Nanobody variants against a clostridial GCN5-related N-acetyltransferase

The target is a GCN5-related N-acetyltransferase from Clostridia: MSYIRLAKIEDVAIMSRIHALTWKEAYKGLIPQEYLNGISEDKWIKPFIDALSNKLHEAAIINNGETDAGCVCFGKSRDGEAGYGKIISIYVLPAYWSTRQGYELMNFALNRLKKQNFDYCHLWVLEGNTRALNFYERYGFRSDNKVRIINIVGVNLRELRYSIKL

The starting nanobody, numbered sequentially rather than by an antibody scheme: QLQLVESGGGLVQAGGSLRLSCTASGRSDAMGWFRQGPGKEREFVALILVGSGTTYYADSVKGRFTISRDNAKNTLYLQMNSLKSEDTAVYYCAALVLNRRRRTSTIYWGKGTRVTVSS

All structures and binding effects described here are computed predictions, with no experimental measurement behind them.

The first mutant changes binder leucine 49 to phenylalanine, where the leucine rests against target Asp42. It is expected to be a weaker binder than the start, which remains the running best. The model cannot place this mutant reliably, so it is only a guess that the ring is too bulky for the site.

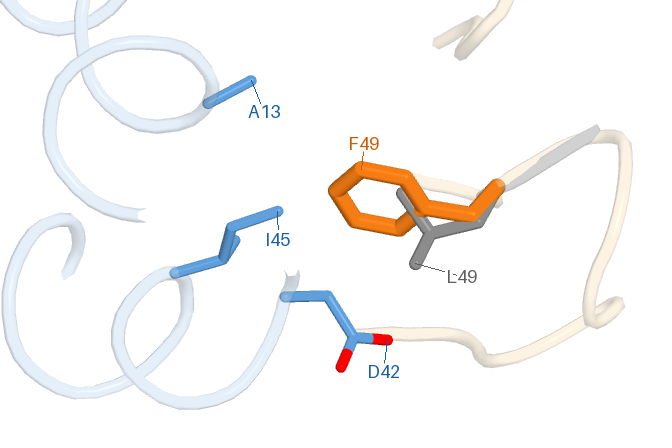
Leucine 49 to phenylalanine, overlaid on the starting pose, with the old side chain in gray, the new one in orange and target Ala13, Asp42 and Ile45 in blue. Throughout, dashed lines are the polar contacts of just the one model drawn; a bond that most other predictions lack is treated as absent in the text.

Leucine 49 to proline replaces the same contact with target Asp42. Predicted affinity is lower, and the edit is dropped. The binding geometry is again uncertain. Since both a larger residue and one that constrains the backbone fare worse, leucine's size and flexibility may suit this spot.

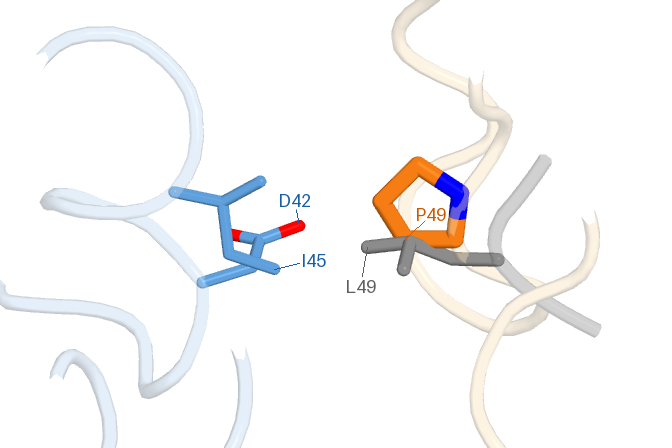
Leucine 49 to proline, beside target Asp42 and Ile45.

Binder Tyr56 lies across Ile45, Lys46 and Ile49 on a target helix. Changing tyrosine 56 to histidine is predicted to diminish binding, so the tyrosine stays. No dependable pose emerges, but a smaller, more polar ring would plausibly cover the two isoleucines less well.

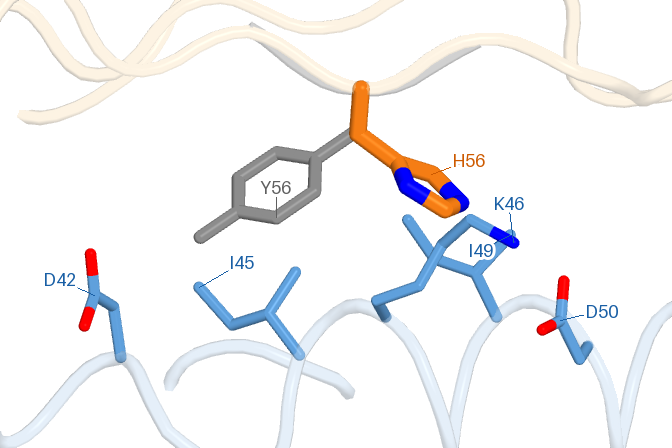
Tyrosine 56 to histidine, overlaid on the starting pose, with target Asp42, Ile45, Lys46, Ile49 and Asp50.

The next mutant combines arginine 102 to glutamate, arginine 103 to asparagine and threonine 104 to lysine. Binder Arg102 touches target Glu66 and hydrogen-bonds to its backbone, while its own backbone bonds to target Thr67. Binder Arg103 pairs backbones with target Asp68 and touches Leu93, and binder Thr104 meets target Thr67. Together the edits are predicted to boost binding greatly, and this becomes the running best.

Asn103 keeps the arginine's contacts, touches target Ile14, and adds hydrogen bonds to target Arg17 and the Asp68 backbone. Lys104 lies against Glu66 and Thr67, Glu102 retains only the backbone bond to Thr67, and binder Leu98 now reaches Ile14. A short, neutral amide probably suits the neighborhood of Arg17 better than another positive charge, though this mutant cannot assign credit to any one edit.

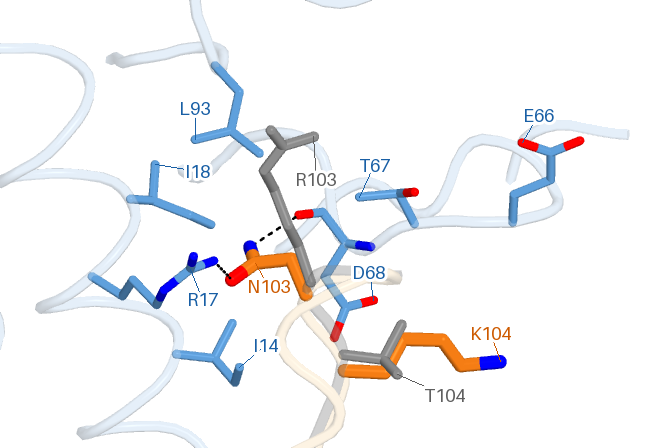
Arginine 103 to asparagine and threonine 104 to lysine, among target Ile14, Arg17, Ile18, Glu66, Thr67, Asp68 and Leu93.

Asparagine 103 to proline, serine 105 to phenylalanine and isoleucine 107 to methionine also come together. Asn103 holds the hydrogen bonds just described, while Ser105 touches target Ile14 and Ile107 touches target Glu10. The combination is predicted to be severely damaging, and none of it is kept. Its placement on the target is unreliable. Proline lacks both the backbone NH and the side-chain amide of asparagine, a plausible cost, but the other edits may contribute.

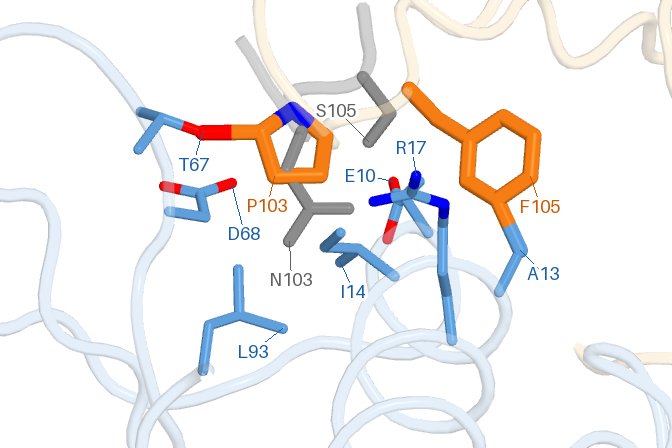
Asparagine 103 to proline and serine 105 to phenylalanine, with target Glu10, Ala13, Ile14, Arg17, Thr67, Asp68 and Leu93.

Leucine 98 to glycine edits a binder residue that leans on target Ile14. Predicted affinity is much lower, and Leu98 stays. The glycine makes no lasting contact, and binder Asn103 loses its backbone pairing with target Asp68. The leucine may therefore both cover a hydrophobic patch and help keep the loop in shape.

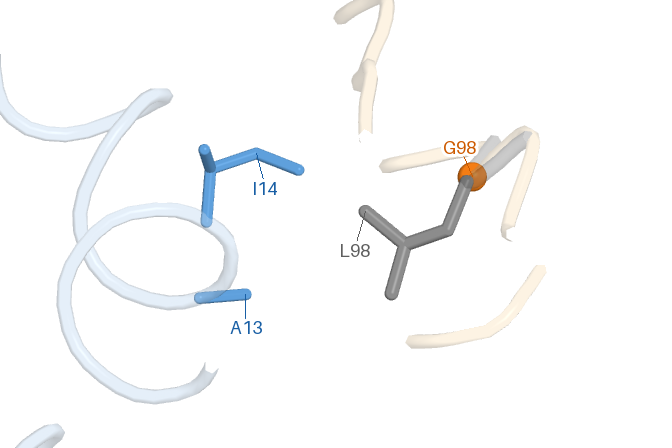
Leucine 98 to glycine, near target Ala13 and Ile14.

Binder Leu96 only grazes target Glu10. With leucine 96 to tyrosine, the mutant is expected to be a weaker binder and is set aside. The tyrosine does settle against Glu10, but binder Leu98 comes away from target Ile14, suggesting that the ring gains its contact at the expense of a more useful hydrophobic one.

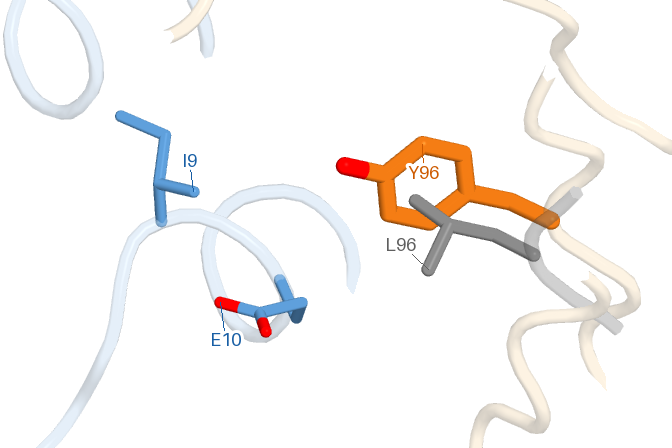
Leucine 96 to tyrosine, next to target Ile9 and Glu10.

Tyrosine 56 to arginine revisits the ring that spans target Ile45, Lys46 and Ile49. This edit is predicted to diminish binding sharply and is not carried forward. Arg56 touches Lys46 and forms a salt bridge with target Asp50, but leaves both isoleucines. Farther off, binder Ser105 gains a hydrogen bond to the backbone of target Glu10, while binder Asn103 loses its backbone pairing with Asp68 and its contact with Leu93. The new polar bonds apparently cannot repay these losses.

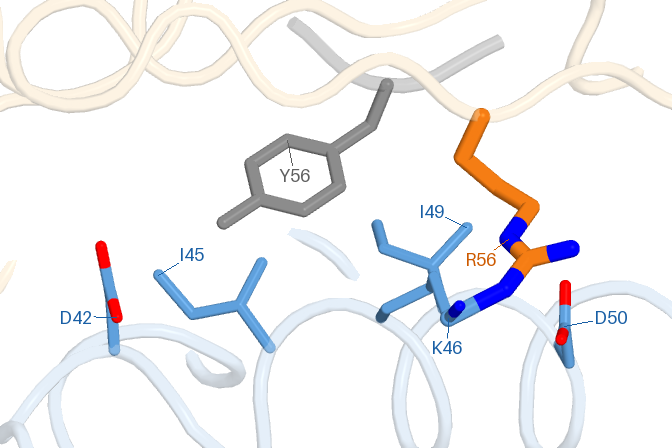
Tyrosine 56 to arginine, facing target Asp42, Ile45, Lys46, Ile49 and Asp50.

Tyrosine 56 to leucine offers the same helical patch an aliphatic side chain. Predicted affinity is lower, leaving the running best unchanged. Leu56 keeps target Lys46 and Ile49 but misses Ile45, so hydrophobic character without the tyrosine's reach seems insufficient.

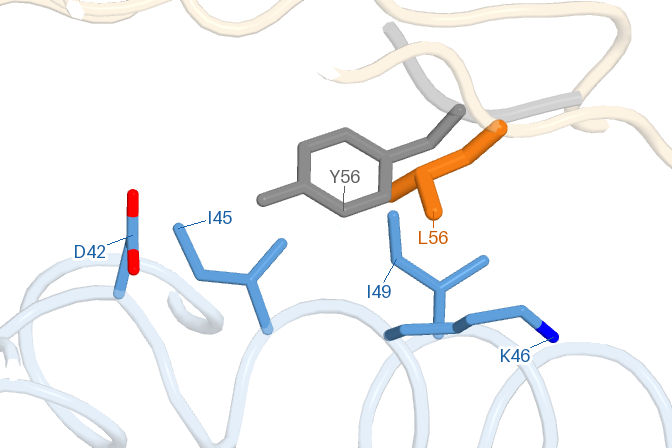
Tyrosine 56 to leucine, with target Asp42, Ile45, Lys46 and Ile49.

Leucine 47 to isoleucine alters a binder side chain that just brushes target Ile49. The edit is predicted to be damaging and is dropped. The isoleucine makes the same marginal contact, so the contacts do not explain the result.

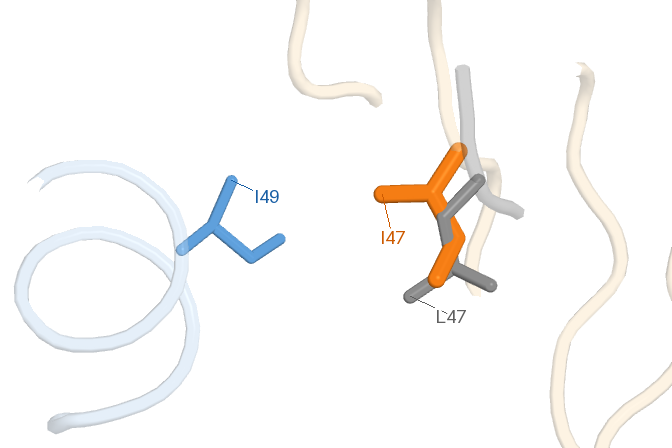
Leucine 47 to isoleucine, beside target Ile49.

Glutamate 102 to arginine restores the starting residue at a position whose backbone hydrogen-bonds to target Thr67. The mutant is expected to be a stronger binder and becomes the running best. Its contacts are unchanged, so the cause may be longer-range electrostatics, with a positive charge preferred near target Glu66 and Asp68. This suggests that the earlier large gain came from the edits at 103 and 104, singly or together.

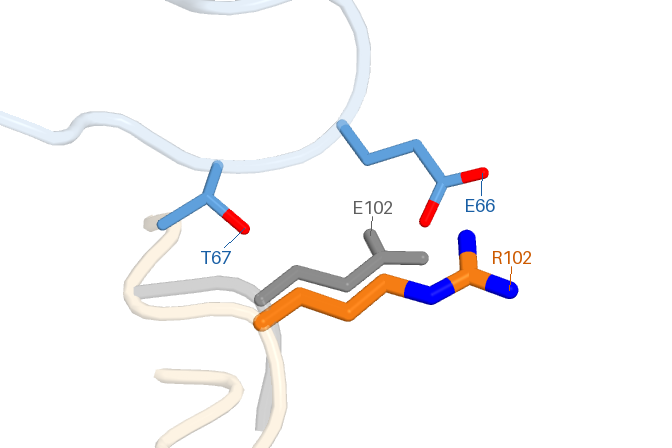
Glutamate 102 to arginine, alongside target Glu66 and Thr67.

Tyrosine 56 to methionine puts a flexible chain where the ring meets target Ile45, Lys46 and Ile49. It is predicted to diminish binding, and Tyr56 is retained. Like leucine, methionine keeps Lys46 and Ile49 without reaching Ile45, and binder Asp59 also loses a hydrogen bond to target Asn54. Binder Leu47 and Leu98 gain contacts with target Ile49 and Arg17 respectively, and binder Arg102 forms a salt bridge with Glu66, but these apparently do not compensate.

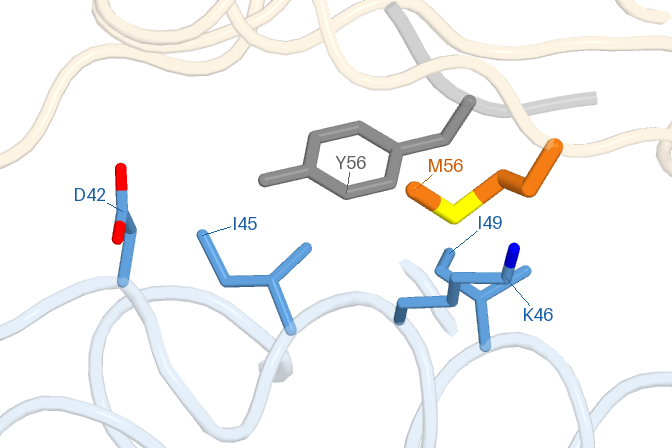
Tyrosine 56 to methionine, opposite target Asp42, Ile45, Lys46 and Ile49.

Binder Ile107 sits against target Glu10. Changing isoleucine 107 to threonine is predicted to be advantageous, and the edit joins the running best. Threonine touches the same glutamate, with no new hydrogen bond to account for the gain. A smaller, polar side chain may simply be a better neighbor for a carboxylate.

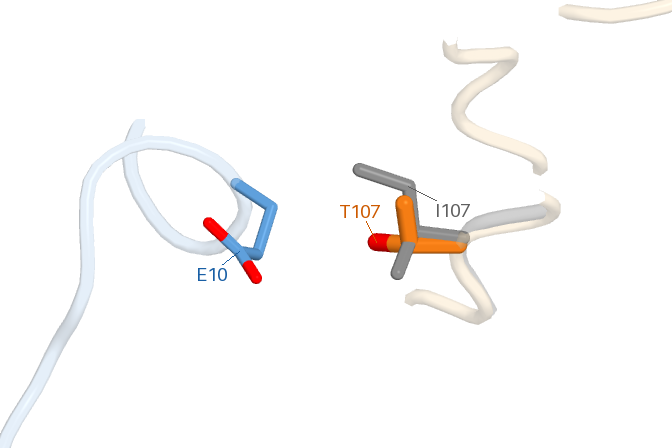
Isoleucine 107 to threonine, next to target Glu10.

Leucine 98 to isoleucine moves the branch point of a side chain that touches target Ile14. The edit is predicted to be tolerated, with about the same affinity, and the running best keeps leucine. Ile98 contacts target Ala13 instead, probably trading one small hydrophobic contact for a comparable one.

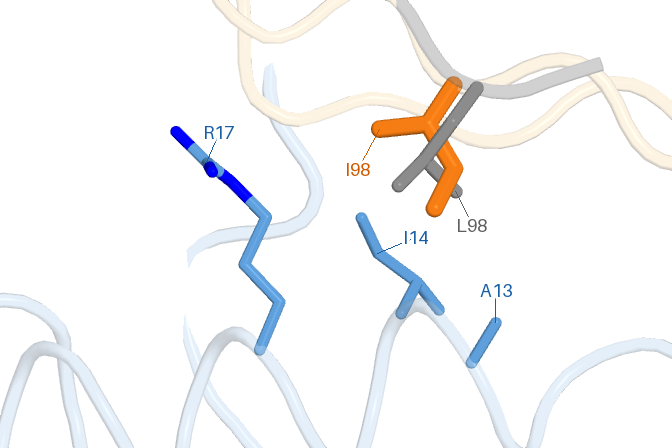
Leucine 98 to isoleucine, with target Ala13, Ile14 and Arg17.

Another mutant combines tyrosine 56 to isoleucine, leucine 98 to methionine and serine 105 to valine. The tyrosine covers target Ile45, Lys46 and Ile49, and the other two residues touch target Ile14. Predicted affinity is lower, so all three edits are discarded. Met98 spreads over target Ala13, Ile14 and Arg17, Val105 stays on Ile14, and Ile56 holds only Lys46 and Ile49. Losing Ile45 echoes other edits at 56, although its share of the effect is not isolated here.

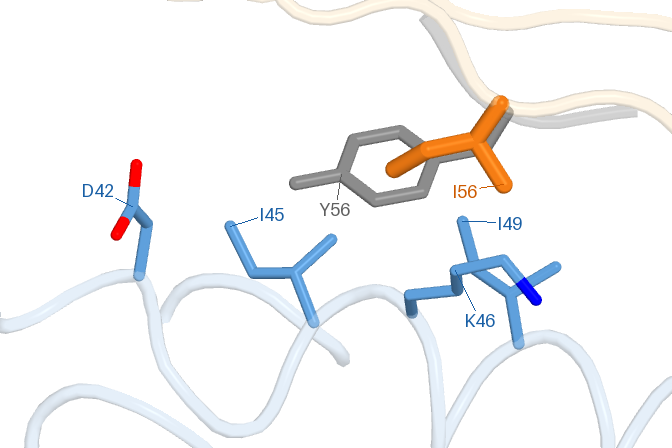
Tyrosine 56 to isoleucine, near target Asp42, Ile45, Lys46 and Ile49.

Serine 105 to tryptophan changes the small binder residue beside target Ile14. This mutant is expected to be a far weaker binder and is not kept. The indole touches target Ala13 and Ile14, binder Phe34 gains target Glu10 and binder Leu98 gains target Arg17, yet the bond from binder Asp59 to target Asn54 disappears. Such scattered changes suggest that the large ring shifts how the whole nanobody sits.

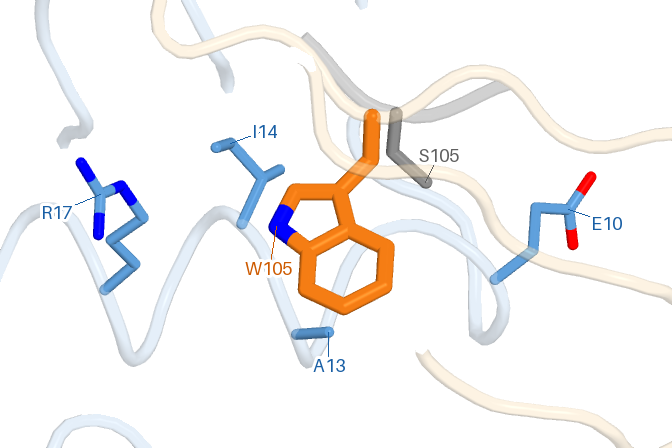
Serine 105 to tryptophan, among target Glu10, Ala13, Ile14 and Arg17.

The best design overall carries arginine 103 to asparagine, threonine 104 to lysine and isoleucine 107 to threonine. Its predicted affinity is far higher than that of the start, and its interface is modelled with confidence.

Its sequence is: QLQLVESGGGLVQAGGSLRLSCTASGRSDAMGWFRQGPGKEREFVALILVGSGTTYYADSVKGRFTISRDNAKNTLYLQMNSLKSEDTAVYYCAALVLNRRRNKSTTYWGKGTRVTVSS

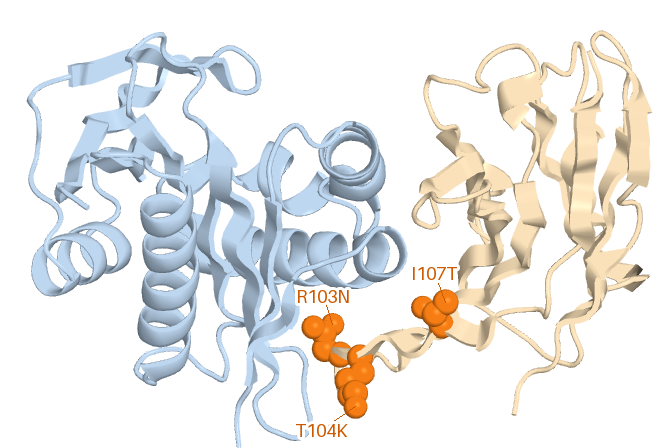
The whole final complex, with the target in pale blue, the binder in pale orange and the side chains that differ from the start as orange spheres.

On the target's helices, the predictions favor well-fitted hydrophobic cover. Binder Tyr56 spans target Ile45, Lys46 and Ile49 and outranks every replacement tried. Binder Leu49, against target Asp42 and Ile45, is preferred to phenylalanine or proline. Position 98 needs an aliphatic side chain, leucine or isoleucine, near target Ala13 and Ile14. Binder Phe34 and Phe44 cover target Ile9, and binder Arg100 forms a salt bridge with target Glu41, though none of these three is tested by an edit.

Along the target loop from Glu66 to Asp68, the predictions favor backbone hydrogen bonds and an asparagine at binder position 103 that links target Arg17 and Asp68, flanked by the positive Arg102 and Lys104. Beside target Glu10, they prefer threonine to isoleucine at binder position 107. They argue against large aromatic rings at 96 and 105, glycine at 98, isoleucine at 47 and, less certainly, proline at 103. Extra contacts alone are a poor guide, since several mutants gain some while giving up existing ones and are predicted to bind more weakly.